User: The target is the type VI secretion system tube protein TssD from unclassified Dysgonomonas.

Target sequence: MFSHKSYLKLGEVTGTDFTSLIKSGYELDDFEYGFQQGIDSTGKAVTEVYGGTLSLTIPTLPPDAIVEWVLNSRKYKSGAVIMLNEQNEPLEKLLFENAACVNMSLDYTQKGRAYITTKVVLQAERLIFDNGFDFDNFWTK

Starting minibinder: GPDDAFEFRHVVRYYDTGETEELVIEIPDGPDQAAIARSLMDRFMRLAAADPDEPFSHTITLRPLQ

Modelled complex:
Amino acid sequence: MFSHKSYLKLGEVTGTDFTSLIKSGYELDDFEYGFQQGIDSTGKAVTEVYGGTLSLTIPTLPPDAIVEWVLNSRKYKSGAVIMLNEQNEPLEKLLFENAACVNMSLDYTQKGRAYITTKVVLQAERLIFDNGFDFDNFWTK
Amino acid sequence: GPDDAFEFRHVVRYYDTGETEELVIEIPDGPDQAAIARSLMDRFMRLAAADPDEPFSHTITLRPLQ
Repeated sequence: MFSHKSYLKLGEVTGTDFTSLIKSGYELDDFEYGFQQGIDSTGKAVTEVYGGTLSLTIPTLPPDAIVEWVLNSRKYKSGAVIMLNEQNEPLEKLLFENAACVNMSLDYTQKGRAYITTKVVLQAERLIFDNGFDFDNFWTK
Repeated sequence: GPDDAFEFRHVVRYYDTGETEELVIEIPDGPDQAAIARSLMDRFMRLAAADPDEPFSHTITLRPLQ
């Protein structure tokens, strides 16, 4: 059976080995990011590219730190999403800088089995990818 | 300056009928804001768990109102 785990880690990213991620990270079922650009009625792009949005899915009730983050709309945090291979070794990471938690939703579904998921939307000033791509919204100052 | 109020939104979806019910509460800024949000979430999660045989989902959303 093959599975890949991903973790959200907040703050300084100093330990990305499996033991450190279990101790201080949040296991994710999924994450996604997106970039978008405004278009006119003919489908041509008319704005600059917008980005920095991360959507994260946590398979638990909302962690207290996440609830506190969403309830403090001016609190910006940096961190990483760390992806592990099948041997639980770090494969890739996505760094984010100065992110606000702008949405948190809890879904409790009862259809045969009960499922609990927490979906979190972050809006980051900067995303830094392992391949060297660096997206910056230039919010500060 | 003005502090952030938060929207607490609770949606119930019933799979057998496709109907939804929705409750929206504004949580004003204040020293008890986080405690109120956690209390509301806990209360609605307990209500959701009280009928284990009914096919539904509950969605609770917290977001700032700016």

Model: All structures and binding outcomes here are predictions from modelled complexes, not measurements.

User: What would you expect from D4T and Y15M, in loops of a binder that starts without a reliable placement?

Model: Expect weaker binding, likely. The placement stays uncertain, so contacts cannot explain why.

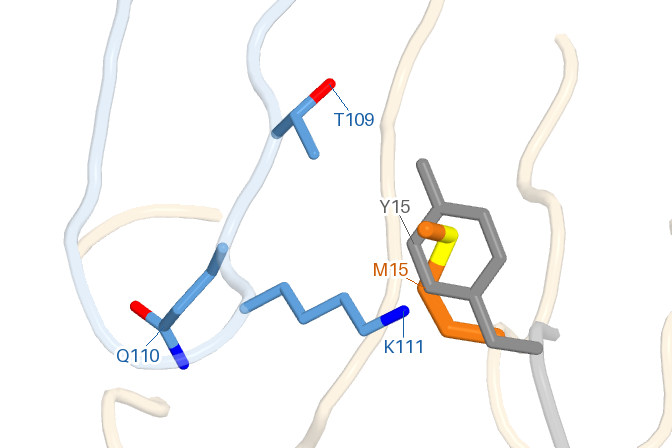
Y15M near target Thr109, Gln110 and Lys111, with the old side chain gray, the new orange and the target blue. Only one of the repeated predictions is pictured each time, with dashes for its possible hydrogen bonds; the description keeps to bonds found in a majority of the models.

User: Do M41I in helix 1 and P64Q in strand 3 improve on the start?

Model: Yes, a predicted improvement, and this becomes the parent sequence. Ile41 rests against target Pro62, while Gln64 grazes target Ser73. The hydrophobic contact may help seat the helix, though neither edit is isolated.

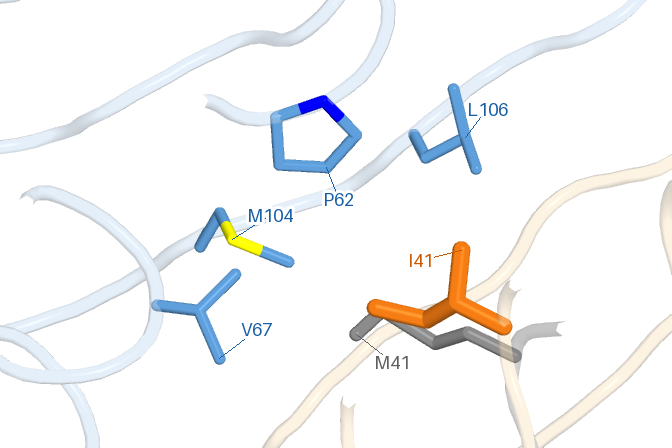
M41I near target Pro62, Val67, Met104 and Leu106.

User: Are R38P and H58Y bad news? Helix residue Arg38 hydrogen-bonds to target Pro62's backbone and forms a salt bridge with target Asp64. Strand residue His58 pairs backbones and packs with target Tyr108.

Model: Yes, bad news for predicted binding. The design has no dependable placement. Proline removes the charge and may distort the helix.

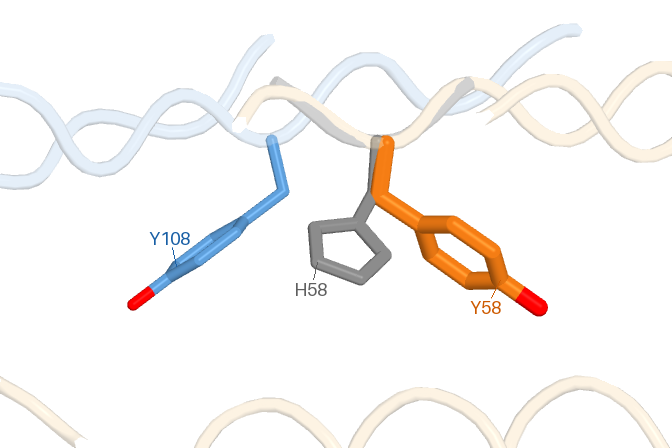
H58Y beside target Tyr108.

User: Do F6M and M45W make a better or worse binder? Phe6 in strand 1 contacts target Val70 and Leu71. Met45 in helix 1 nestles among target Leu61, Leu106, Tyr108 and Ile116.

Model: A worse binder is predicted, with uncertain docking. Tryptophan may be too bulky for that hydrophobic patch, but F6M could contribute.

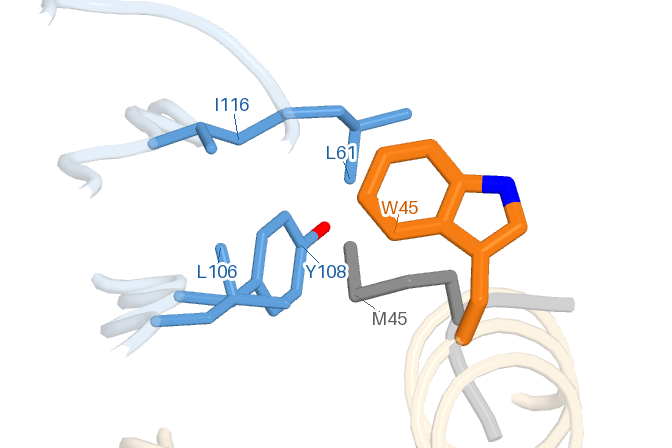
M45W near target Leu61, Leu106, Tyr108 and Ile116.

User: Would M45L, at that same patch, and T59L make binding worse or better? Thr59 in strand 3 hydrogen-bonds to target Asp107.

Model: Neither, by prediction, so the parent sequence stays. Leu45 keeps the patch except target Ile116, and Leu59 trades the hydrogen bond for packing. Binder Thr61 gains a hydrogen bond to target Ser105, while binder Tyr15 leaves target Thr109. These changes may cancel.

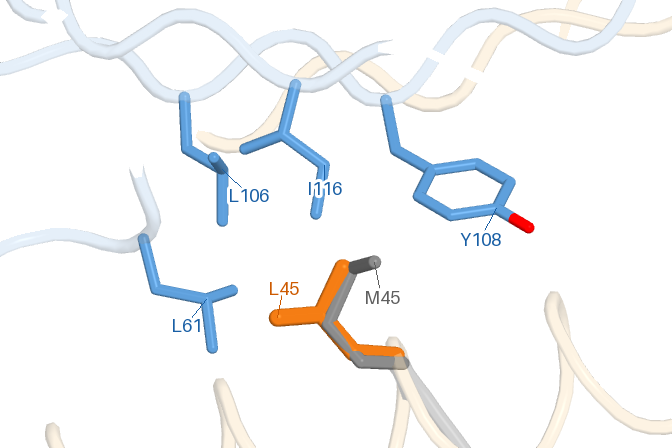
M45L near target Leu61, Leu106, Tyr108 and Ile116.

User: What would you expect from A34I with R38P? Ala34, a helical turn from the salt-bridging Arg38, brushes target Val67, Glu68 and Leu71.

Model: Expect weaker binding, likely. Both designs containing Pro38 lack a clear placement, which suggests, without proving, that proline is harmful here.

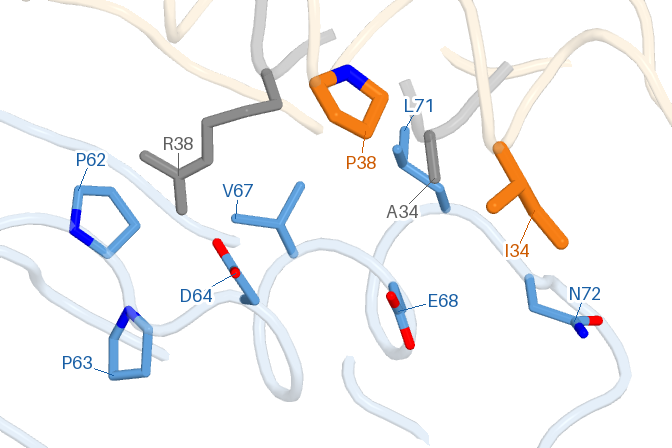
R38P and A34I near target Pro62, Asp64, Val67, Glu68 and Leu71.

User: Are I41Q and Q66N neutral? Ile41 contacts target Pro62, while the binder's terminal Gln66 has no steady partner.

Model: No, they are predicted to be strongly detrimental. Docking becomes unreliable, plausibly because polar glutamine suits the proline ring poorly.

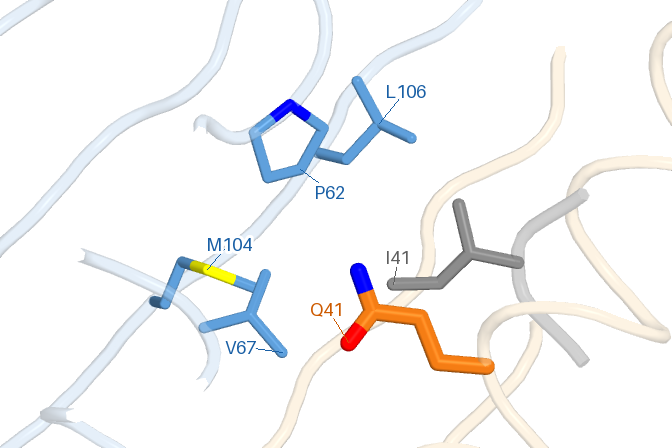
I41Q near target Pro62, Val67, Met104 and Leu106.

User: Is F6M with M45I an improvement? These again alter the contacts with target Val70 and Leu71 and the patch around target Leu106.

Model: No, a predicted step backward, with no trustworthy placement. Branched isoleucine may lack methionine's reach, although F6M again clouds the cause.

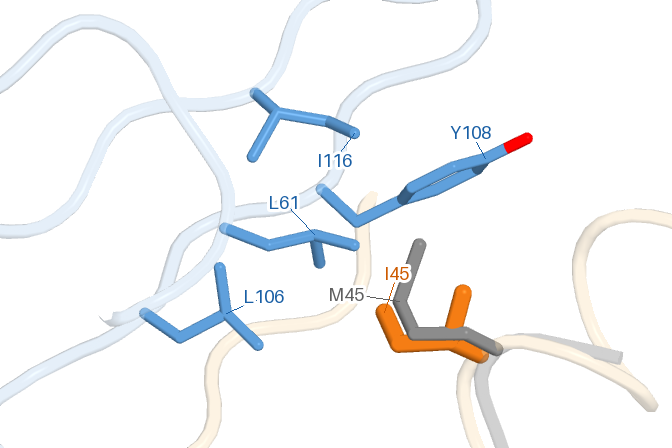
M45I near target Leu61, Leu106, Tyr108 and Ile116.

User: Are F56S and Q64P in strand 3 bad news? Phe56 lies against target Tyr108 and Gln110, pairing backbones with the latter. Gln64 grazes target Ser73.

Model: No, very good news: predicted binding is far better, and this becomes the parent sequence. Ser56 keeps only the backbone bond, and Pro64 has no steady partner. Binder Glu54 loses a hydrogen bond to target Gln110, and binder Ser57 its packing against target Thr109. These losses do not explain the gain, though a smaller residue 56 might let the strand settle.

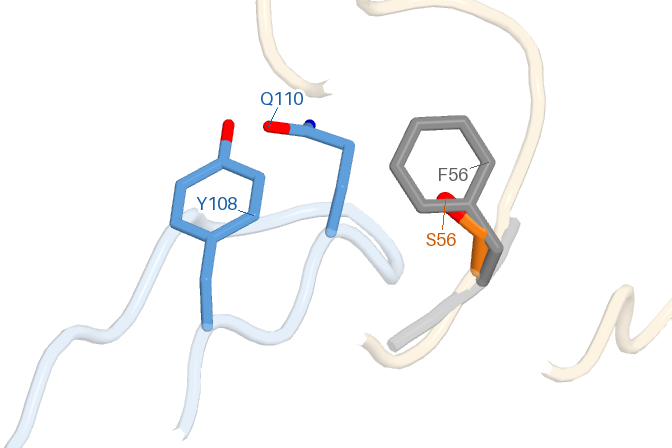
F56S beside target Tyr108 and Gln110.

User: Do F6A and D51H make a better or worse binder? Phe6 now contacts target Leu71, and binder loop residue Asp51 has no steady contact.

Model: A better binder is predicted, and it becomes the parent sequence. Ala6 and His51 lightly touch target Leu71 and Gln110, respectively. Binder Asp3 and Asp4 gain salt bridges to target Arg74, and binder Leu62 pairs backbones with target Met104. Removing the ring may permit a closer approach, though either edit could be responsible.

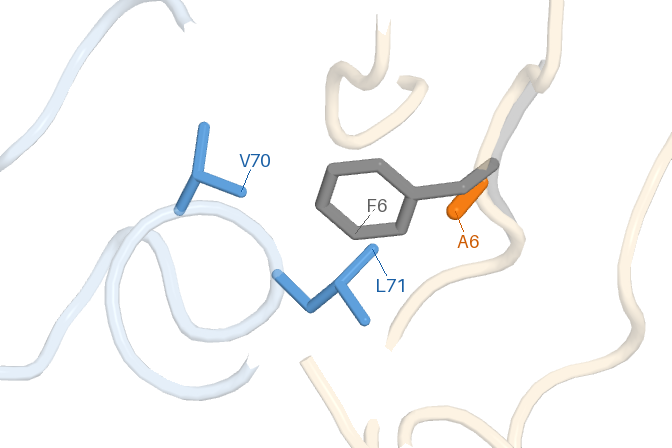
F6A beside target Val70 and Leu71.

User: Would I41L and S56Y make binding worse or better? Ile41 sits against target Pro62, and Ser56 pairs backbones with target Gln110.

Model: Worse, by prediction. Leu41 retains its contact, but Tyr56 loses the backbone bond and only skims target Gln110, although binder Ser57 regains packing against target Thr109. An aromatic residue 56 may hinder the strand's fit.

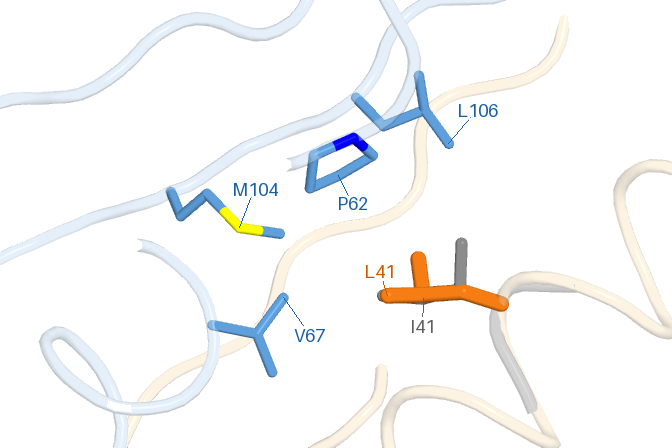
I41L near target Pro62, Val67, Met104 and Leu106.

User: Are G1V and P64Y neutral? The terminal Gly1 makes a backbone hydrogen bond with target Leu71, and Pro64 now rests on target Ser73.

Model: No, they are predicted to be detrimental. Val1 has no steady partner, while Tyr64 contacts target Leu71 and Ser73. Binder Ala34 gains packing against target Glu68, but binder Gln33 leaves target Leu71. Losing the terminal bond may outweigh the added packing.

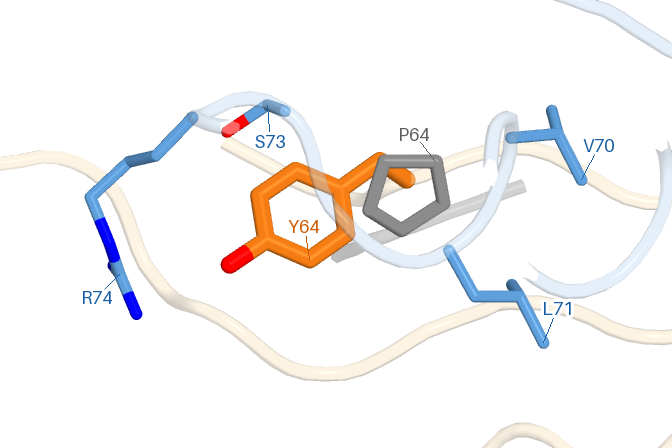
P64Y near target Val70, Leu71, Ser73 and Arg74.

User: What would you expect from M45V and L62K? Met45 fills its hydrophobic patch, and Leu62 in strand 3 contacts target Val70, Leu71 and Met104.

Model: Expect much weaker binding, likely. Val45 misses target Leu106 and Ile116. Lys62 keeps its backbone pairing and hydrogen-bonds to target Val70's backbone, but loses packing against target Met104. Binder Phe8 gains target Leu71 and Met104, yet binder Gly1, Asp3 and Asp4 lose their bonds. Valine is probably too short, and lysine's charge costly among hydrophobic neighbours.

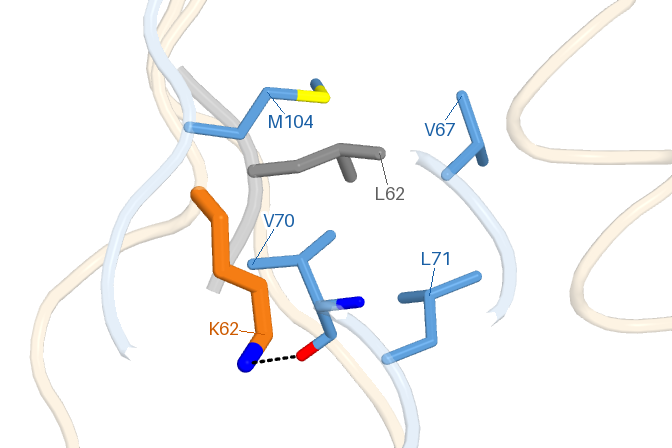
L62K near target Val67, Val70, Leu71 and Met104.

User: Do G1I and P55T improve on the parent sequence? Gly1 bonds to target Leu71, and loop residue Pro55 leans on target Lys111.

Model: No, a predicted step backward. Ile1 merely grazes target Asn72, and Thr55 target Gln110 and Lys111. Binder Glu54 regains its bond to target Gln110, but binder Asp4 loses its salt bridge. Both Gly1 replacements lose the backbone bond, suggesting that smallness or flexibility matters.

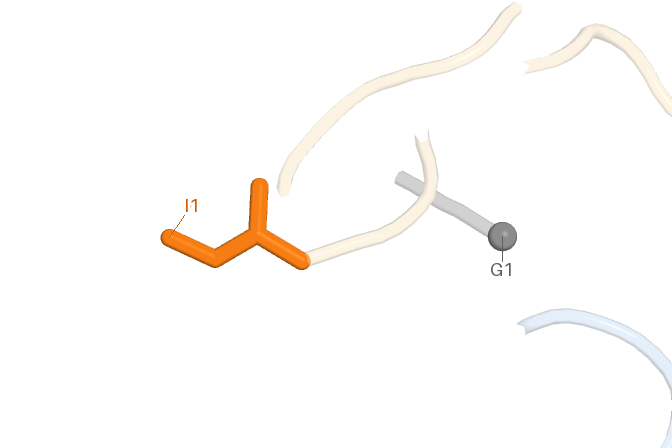
G1I, with the old binder laid onto the new pose and no target residue close enough to draw.

User: Are R38M and E54D bad news? Arg38 bonds to target Pro62 and Asp64, while loop residue Glu54 brushes target Gln110.

Model: Yes, bad news for predicted binding. Asp54 keeps the light contact. Met38 lies against target Asp64, Val67 and Glu68, and binder Ala34 also meets that glutamate. Such packing probably cannot replace arginine's hydrogen bond and charge on this acidic surface.

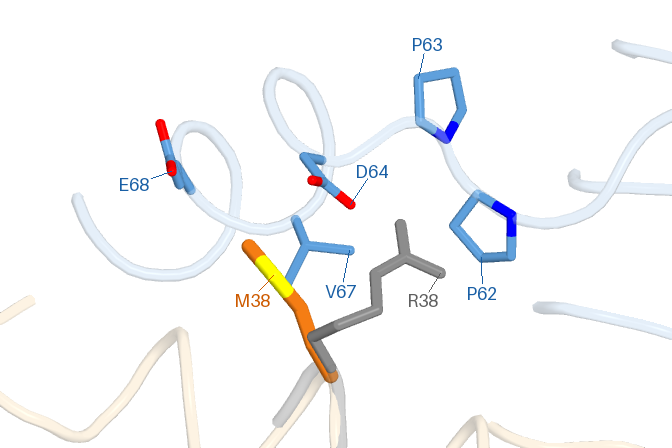
R38M near target Pro62, Asp64, Val67 and Glu68.

User: Do S57A and L62F make a better or worse binder? Ser57 in strand 3 skims target Tyr108 and Thr109, and Leu62 contacts target Val70, Leu71 and Met104.

Model: A far worse binder is predicted. Ala57's contacts are unchanged. Phe62 keeps its backbone pairing but loses target Val70, and binder Ile41 leaves target Pro62. The ring may wedge the surfaces apart.

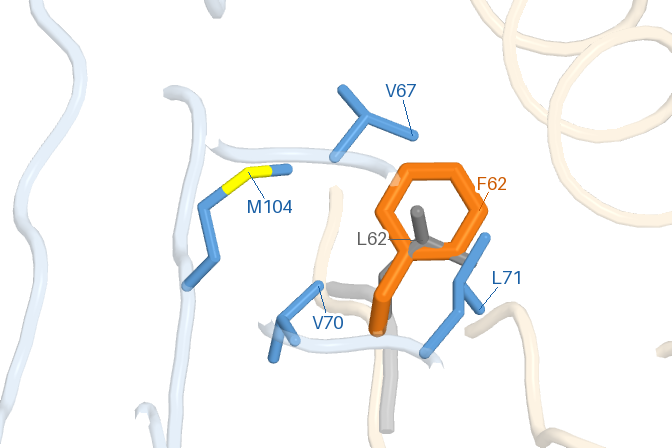
L62F near target Val67, Val70, Leu71 and Met104.

User: Would P52T and I60Y make binding worse or better? Loop residue Pro52 grazes target Gln110, and Ile60 in strand 3 packs and pairs backbones with target Leu106.

Model: Worse, by prediction. Thr52 contacts target Gln110 more fully, and Tyr60 keeps both interactions. However, binder Asp3, Ile41 and Pro64 lose target Arg74, Pro62 and Ser73, respectively. Tyrosine's bulk may shift the binder.

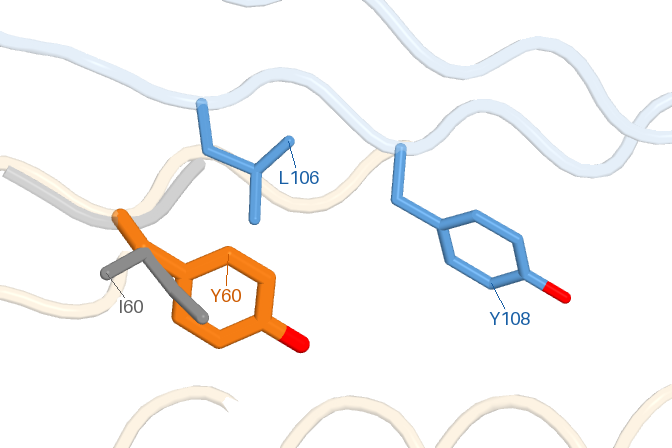
I60Y beside target Leu106 and Tyr108.

User: Which design is best overall, and what does this target want?

Model: The best carries F6A, M41I, D51H and F56S. It has a confidently modelled interface and is predicted to bind far better than the start.

Its sequence: GPDDAAEFRHVVRYYDTGETEELVIEIPDGPDQAAIARSLIDRFMRLAAAHPDEPSSHTITLRPLQ

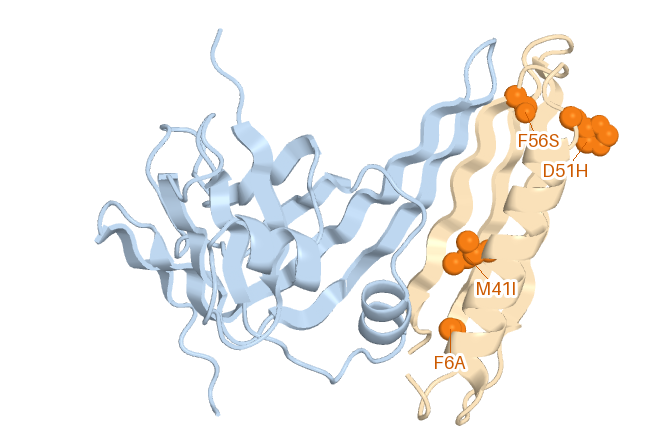
The whole final complex, with the target pale blue, the binder pale orange and side chains differing from the start as orange spheres.

The predictions favor a binder strand whose Ser56, His58, Ile60 and Leu62 pair backbones with target Gln110, Tyr108, Leu106 and Met104. They favor medium-sized hydrophobic side chains at binder Ile41, Met45, Ile60 and Leu62. Around that core, they favor complementary charges, with binder Arg38 facing target Asp64 and binder Asp3 and Asp4 facing target Arg74, plus small residues at binder positions 1, 6 and 56.

Because the edits come in pairs, individual preferences remain inferences. The predictions argue against proline or loss of charge at binder position 38, polar side chains at 41 or 62, short branched or oversized ones at 45, and aromatic rings at 56, 60 or 62.